A tryptophan at the very end of the target chain marks one edge of this binding site, beside a helical surface of nonpolar and basic side chains. The target is a CBS domain-containing protein from Cyclobacteriaceae, and the binder is a 63-residue helical minibinder. The structures and binding outcomes described here are all predictions, with no experimental measurements behind them.

Target sequence: MVKSFQGVRVVETKKNEAALTVGACMSTKLITFRPEDPVLKVVEVFAQKKISGAPVVDDAGKLIGMISEGDCLQEVIRGKYSNTPQYPSTVENYMTREVRTLQQDMSLFEAAQAFRVEKVRRFPVLSASGQLVGQISISDVIRVFARLQATTW

Starting binder sequence: MPSLDDFDPFELLDALMAFQAGADPEAVLPGYSRELLEFLREFFRENGGEKAWREINDYIRRQ

Predicted starting complex, target first:
């Protein structure tokens, strides 16, 4: 005789709630840079991958900054003008250190509001322990909302 | 053929959030351009939003 269990239903309920999170919808295929990377390397990767910004991580993979295409352009212009040795035209000299991030367990609706308020196209995503686990774009959110059936419409 | 990249993604997100919140179609659809309406119709058709597709299609046909 098999006794009835509620664990499967509880697991399914928790699973359904998790499906509406940033973590469920984010990209985990990250292009990242190291603080010691040359800025010219970043320029080449941005051109090749057709991206305009990427996270900067340390040896442990922890998010420590963001670098953008605009940051790289300023270095290229400065380098051609400066008579100072360009010893360290590196990512850490140009990256933004106070990075706006989303949490992996954040709801998709909260993420949508963050996109609308911050007027950005992309956020890095952190786990509860602060590890960089992905990134999410406004297009990712748009595609998920389209798939969340129009039951209310 | 328009893609998601052809439109302002913030306008698209606003529209989709309104649909998800159950906004009255007659209240929100008149605020969208014809191009956006046609894109949203196709987008919902391809991604399983049959109810939204039908509401947008009916609105377009009444114009």
């Amino acid at each position: 005789m098999v006794k009835s269990f509620q664990g499967v239903r509880v697991v399914e309920t928790k699973k359904n709630e998790a499906a509406l999170t940033v973590g469920a919808c984010m990209s985990t295929k990250l292009i990242t840079f190291r603080p010691e990377d040359p800025v010219l390397k970043v320029v080449e990767v941005f051109a090749q991958k057709k991206i305009s910004g990427a996270p900067v991580v340390d040896d442990a993979g922890k998010l420590i900054g963001m670098i953008s295409e605009g940051d790289c352009l300023q270095e290229v212009i400065r380098g051609k003008y400066s008579n100072t040795p360009q010893y360290p035209s590196t990512v850490e000299n140009y990256m933004t250190r106070e990075v706006r991030t989303l949490q992996q367990d954040m709801s998709l609706f909260e993420a949508a509001q963050a996109f609308r308020v911050e007027k950005v196209r992309r956020f890095p995503v952190l786990s509860a322990s602060g590890q960089l686990v992905g990134q999410i774009s406004i297009s990712d959110v748009i595609r998920v909302f389209a798939r969340l059936q129009a039951t209310t419409w | 053929m328009p893609s998601l990249d052809d439109f302002d993604p913030f306008e698209l997100l606003d529209a989709l959030m309104a649909f998800q919140a159950g906004a009255d179609p007659e209240a929100v659809l008149p605020g969208y351009s014809r191009e956006l309406l046609e894109f949203l119709r196709e987008f919902f058709r391809e991604n399983g939003g049959e109810k939204a597709w039908r509401e947008i299609n009916d609105y377009i046909r009444r114009q």

Each mutant is made from, and compared with, the working design, meaning the best binder so far. Changes always refer to binder positions.

The first mutant carries A23V, in the loop after helix 1, where Ala23 makes a backbone hydrogen bond to target Trp153. The predicted outcome is essentially no change in affinity. Val23 has no lasting contact with the target, which suggests that the original hydrogen bond contributes little. Alanine stays.

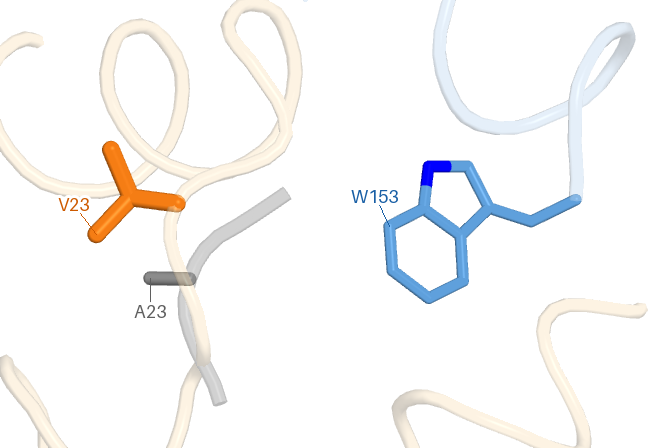
A23V beside target Trp153, with the old side chain in gray, the new one in orange and the target in blue. The close-ups each come from a single predicted structure, whose polar contacts are dashed; only those that persist from model to model count as bonds in the text.

L13Y replaces a helix 1 leucine that lies against target Ala112, Arg116, Ile138, Ile142 and Phe145. Relative to the working design, this mutant is predicted to bind far worse. It cannot be placed reliably on the target, so its contacts are unknown. Tyrosine may be too bulky or too polar for this enclosed spot, and leucine is retained.

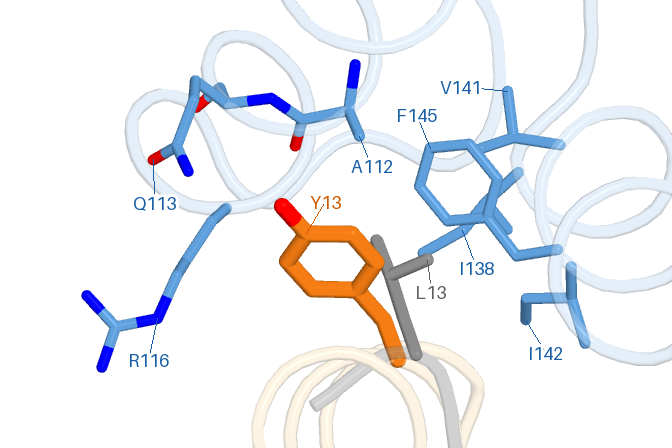
L13Y among target Ala112, Arg116, Ile138, Ile142 and Phe145.

P9M alters a helix 1 proline that touches target Arg121 and Ile138. The change is computed to be neutral for binding. Met9 keeps Ile138 and exchanges Arg121 for target Ile142, plausibly an even trade, and is not adopted.

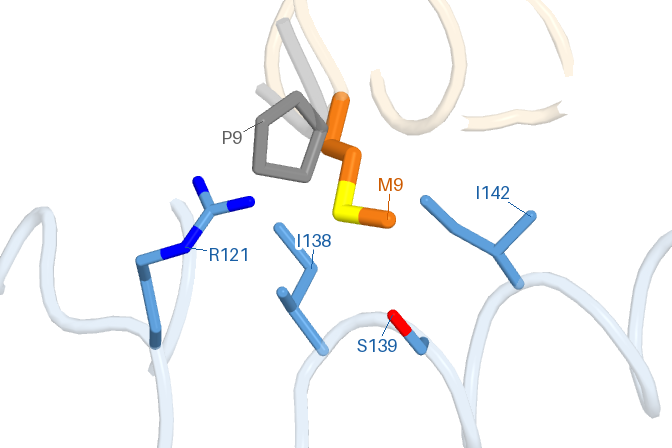
P9M with target Arg121, Ile138, Ser139 and Ile142.

In helix 4, A52I enlarges an alanine that only grazes target Trp153. The binder bearing A52I is expected to engage the target about as tightly as the working design does. Ile52 rests on the tryptophan, but binder Glu55 ceases to, so one contact may simply replace another. Ala52 remains.

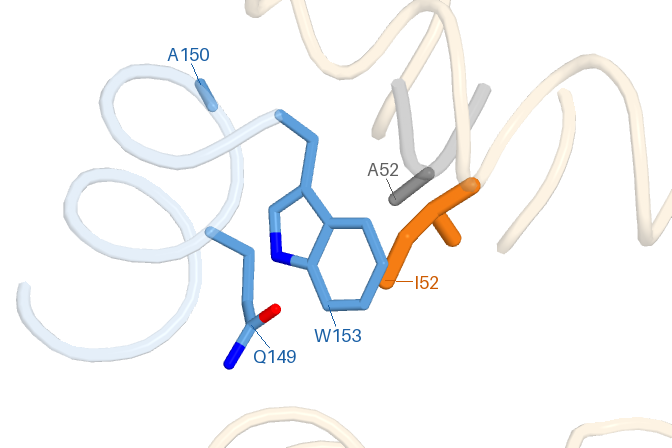
A52I near target Gln149, Ala150 and Trp153.

The next mutant combines P9E, at the proline touching target Arg121 and Ile138, with N47V, at a helix 3 asparagine that brushes target Arg147. For this pair, the prediction is roughly unchanged affinity. Glu9 forms a salt bridge with target Arg121, hydrogen-bonds to Ser139 and lies against Ile138 and Ile142. Val47 skims target Ala146, and binder Phe10 gains contact with Arg121. The cost of stripping water from the glutamate may offset its new bonds, or the two changes may cancel. Neither is kept.

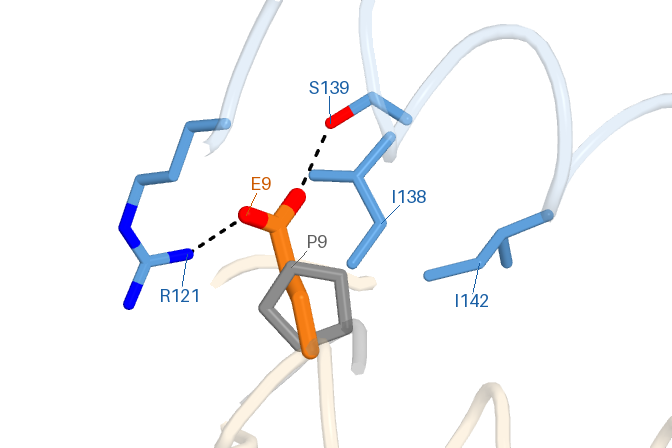
P9E with target Arg121, Ile138, Ser139 and Ile142, the old binder superposed on the new pose.

F19L and G49N are made together. In helix 1, Phe19 lies against target Trp153 and makes a backbone hydrogen bond to Thr152, while the loop residue Gly49 has no persistent target contact. Relative to the working design, the double mutant is predicted to bind better. Leu19 keeps the tryptophan contact without the Thr152 bond, and Asn49 hydrogen-bonds to the backbone of target Leu148. Binder Phe43 also reaches target Ile142, and binder Asn47 meets target Ala146 and Arg147. Closer seating of helix 3 and the following loop may explain the gain, though neither change can be credited alone. Both enter the working design.

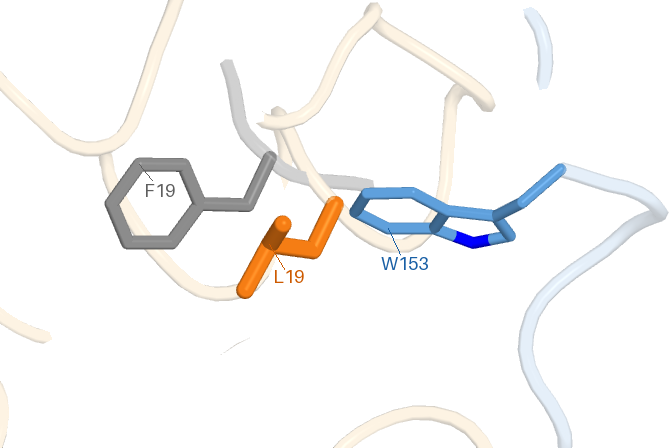
F19L beside target Trp153.

L13F returns to the leucine enclosed by target Ala112, Arg116, Ile138, Ile142 and Phe145. The change severely hurts predicted binding, and no dependable bound arrangement emerges. Phenylalanine lacks the hydroxyl of tyrosine yet fares similarly, so the size and flat shape of the ring are the likelier problem. Leu13 stays.

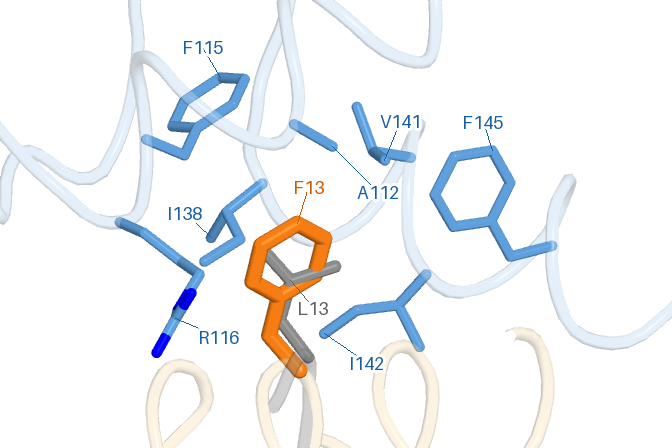
L13F among target Ala112, Phe115, Arg116, Ile138, Ile142 and Phe145.

M17E puts an acid in place of a helix 1 methionine that spans target Ala112, Gln113, Arg116 and Phe145. The binder bearing it is expected to engage the target less tightly than the working design does. Glu17 forms a salt bridge with Arg116 and still touches Phe145, but gives up Ala112 and Gln113. The charge pair apparently cannot repay the loss of broad packing by a flexible, nonpolar side chain, and the change is dropped.

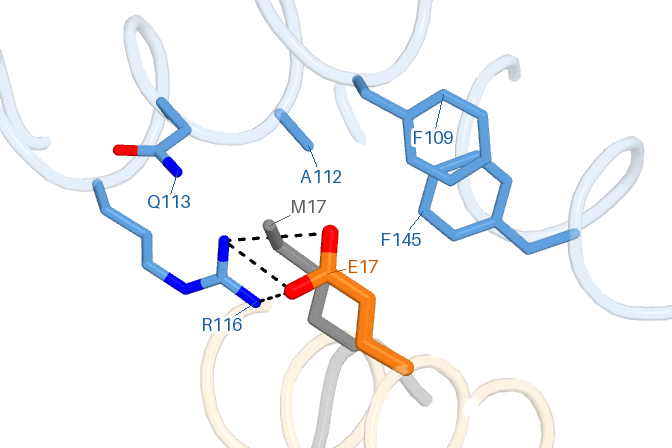
M17E with target Ala112, Gln113, Arg116 and Phe145.

F44Y adds a hydroxyl to a helix 3 phenylalanine that contacts target Ala146. The predicted outcome is a gain of affinity. Tyr44 touches the same alanine, while binder Gln20 gains target Phe145, binder Asn49 adds a hydrogen bond to the Ala146 backbone, and binder Leu4 loses target Arg143. The tyrosine's own contacts do not explain the gain, which may come from a small adjustment across the interface. F44Y is carried forward.

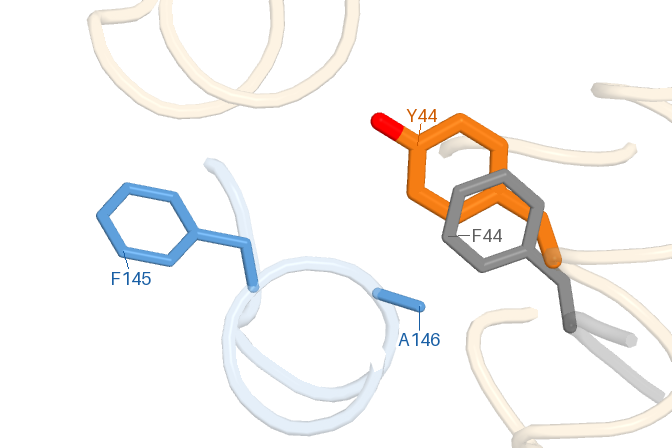
F44Y near target Phe145 and Ala146.

D14Q removes the charge from a helix 1 aspartate that forms a salt bridge with target Arg116. Relative to the working design, the mutant is predicted to bind about the same. Gln14 makes only glancing contact with the arginine, suggesting that the salt bridge is dispensable here. The working design keeps Asp14.

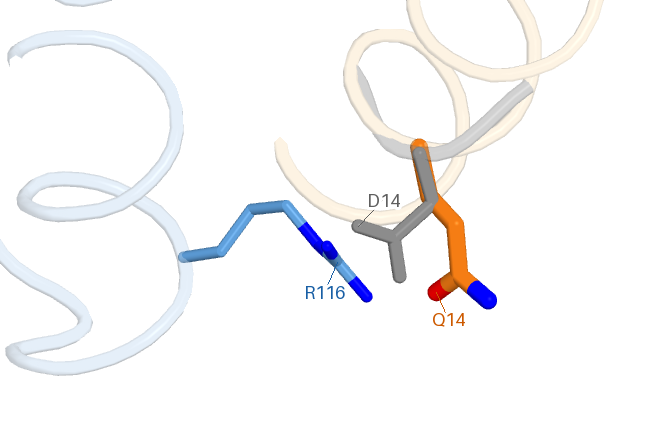
D14Q beside target Arg116.

M17E is now made in the design containing Tyr44, where Met17 still covers target Ala112, Gln113, Arg116 and Phe145. The change greatly hurts computed binding. Glu17 retains only Phe145 and forms no salt bridge; binder Leu13 gains contact with that ring as binder Gln20 loses it. Lost packing with no compensating charge pair may account for the larger penalty this time. Methionine is retained.

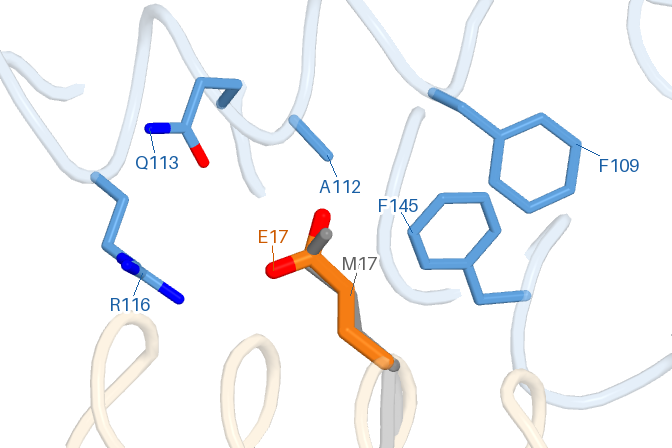
M17E with target Phe109, Ala112, Gln113, Arg116 and Phe145.

Q20L replaces a helix 1 glutamine lying against target Phe109, Phe145 and Leu148. The binder bearing Q20L is predicted to engage the target more tightly than the working design does. Leu20 keeps Phe145 and Leu148, though not Phe109. Binder Leu13 also gains Phe145, and binder Asn49 hydrogen-bonds to target Gln149. A hydrocarbon side chain probably suits this greasy patch better than an amide, which must shed water to sit there. Leu20 joins the working design.

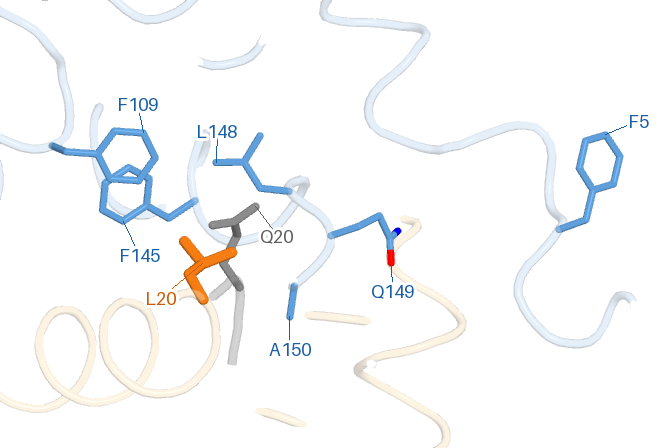
Q20L with target Phe109, Phe145, Leu148 and Gln149.

D14H places an imidazole ring where Asp14 pairs with target Arg116. The predicted outcome is a large loss of affinity. His14 rests against the arginine without a salt bridge. Binder Leu13 loses Arg116, binder Leu4 loses target Ser139, and binder Gly22 loses its backbone hydrogen bond to target Thr152, although binder Leu16 gains target Ala146. Because glutamine is tolerated at position 14, the missing charge is unlikely to be the whole cause, and the ring may disturb neighboring packing. The change is discarded.

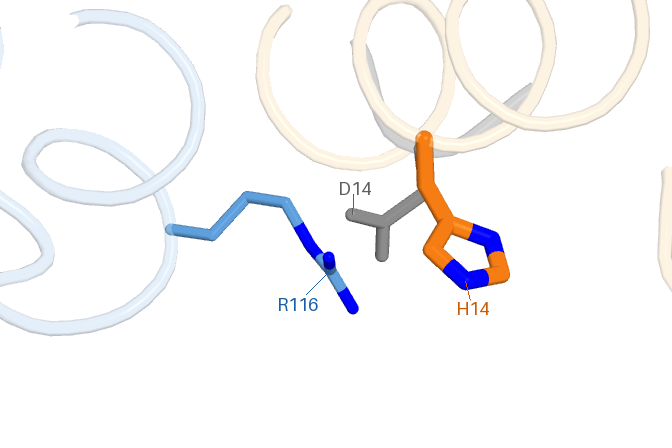
D14H beside target Arg116.

Another mutant pairs L4M with M17Y. Leu4, in the binder's opening loop, touches target Ser139, Ile142 and Arg143, and Met17 touches target Ala112, Gln113, Arg116 and Phe145. Relative to the working design, the pair is expected to bind far worse. Met4 contacts only target Ala146, and Tyr17 exchanges Arg116 for target Phe109. Binder Leu16 and Leu20 gain contacts, but in helix 3 Phe43 leaves Ile142 and Tyr44 leaves Ala146, and the hydrogen bond from binder Gly22 disappears. A loosened helix 3 may underlie the loss, which cannot be assigned to either change alone. Neither is adopted.

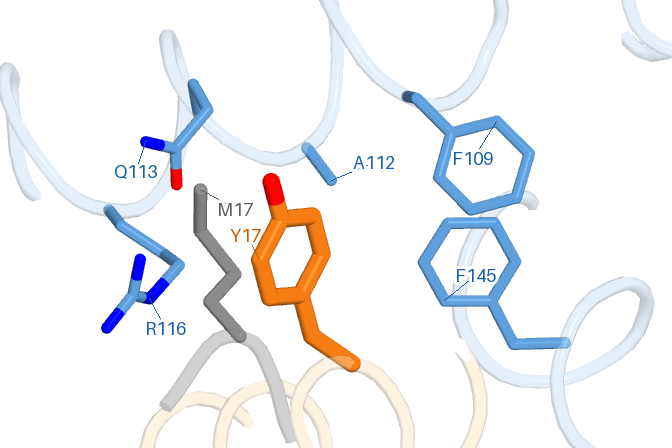
M17Y with target Phe109, Ala112, Gln113, Arg116 and Phe145.

L16F enlarges a helix 1 leucine that sits on target Ile142 and Phe145. The change is modelled as neutral for binding. Phe16 holds both partners and adds target Ala146, and binder Ala23 gains a backbone hydrogen bond to target Thr152. Binder Leu4 and Leu12 both lose Ile142, however, so the ring seems to fit at its neighbors' expense. Leu16 remains.

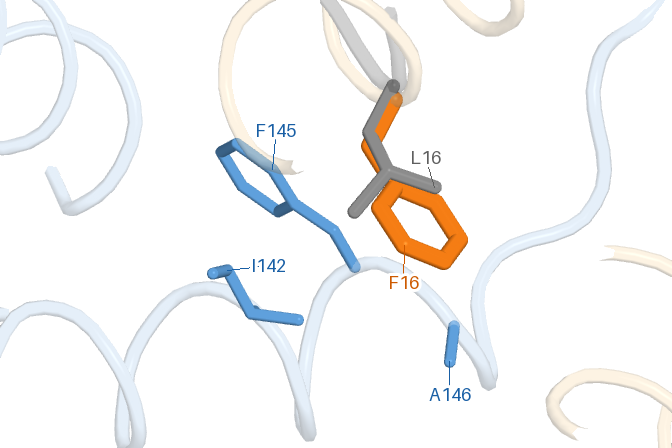
L16F with target Ile142, Phe145 and Ala146.

L20E introduces a carboxylate where Leu20 meets target Phe145 and Leu148. The binder bearing it is predicted to engage the target much less tightly than the working design does. Glu20 touches both residues and target Phe109, but lies close to the target's own Glu17. Binder Leu13 and Leu16 lose Phe145 and binder Asn49 loses its bond to target Gln149, while binder Ala23 gains a backbone bond to target Trp153. Repulsion between the acids and burial of charge on a nonpolar patch probably both contribute. Leucine is kept.

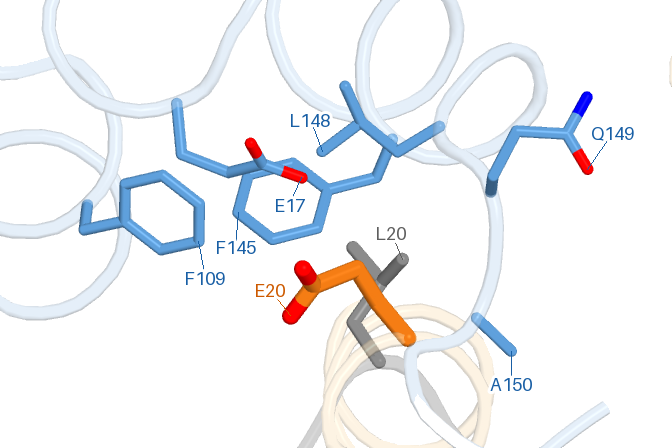
L20E with target Glu17, Phe109, Phe145 and Leu148.

L4G removes the loop side chain that covers target Ser139, Ile142 and Arg143. The predicted outcome is a large loss of affinity. Gly4 makes no stable contact, and the binder shifts on the target. Binder Leu16 and Leu19 now reach target Gln149, with Leu16 also meeting target Ala146, while binder Gly22, Phe43 and Tyr44 lose target Thr152, Ile142 and Ala146, respectively. Leu4 appears to anchor this end of the interface, and glycine may also make the loop more mobile. The change is not kept.

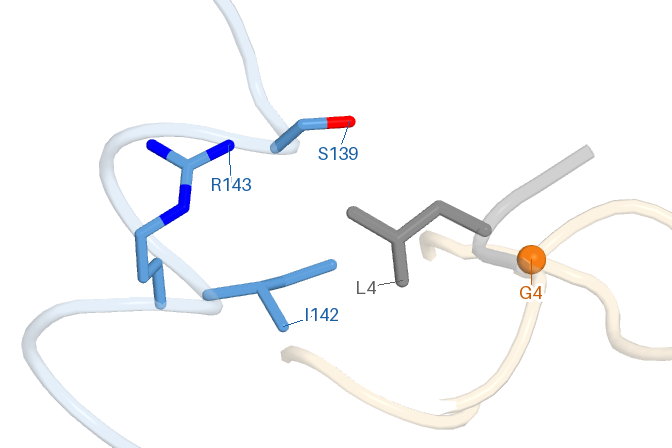
L4G with target Ser139, Ile142 and Arg143.

The best design overall carries F19L, Q20L, F44Y and G49N. It is predicted to bind far better than the starting binder, and its interface is modelled with confidence.

Final binder sequence: MPSLDDFDPFELLDALMALLAGADPEAVLPGYSRELLEFLREFYRENGNEKAWREINDYIRRQ

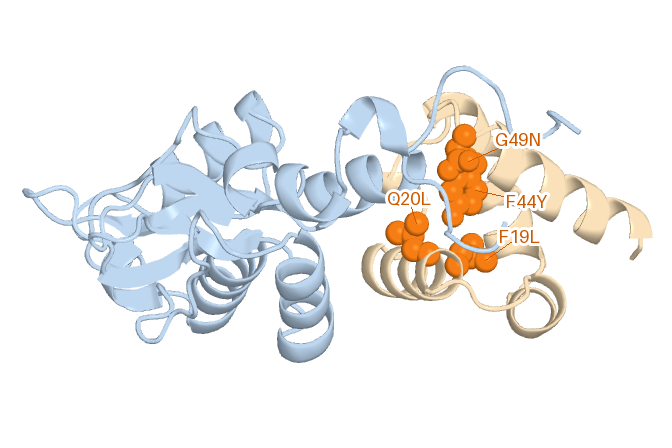
The final complex, with the target in pale blue, the binder in pale orange and side chains that differ from the start as orange spheres.

The predictions favor a binder that lays a nonpolar helical face across target Ala112, Ile138, Ile142, Phe145 and Leu148. On the binder, this means leucine at position 13, methionine at 17 and leucine at 20, with Leu4 anchoring the adjacent loop beside target Ile142. They also favor Tyr44 against target Ala146 and, as a pair, Leu19 on target Trp153 and Asn49 hydrogen-bonding to the target backbone around Leu148. Binder positions 9, 16, 23, 47 and 52 accept the substitutions tried without predicted benefit, and position 14 accepts aspartate or glutamine. Salt bridges to the target's arginines appear to matter less than well-fitted packing. The predictions disfavor aromatic rings at binder position 13, glutamate at 17 or 20, histidine at 14, removal of the side chain at 4, and the combination of L4M with M17Y.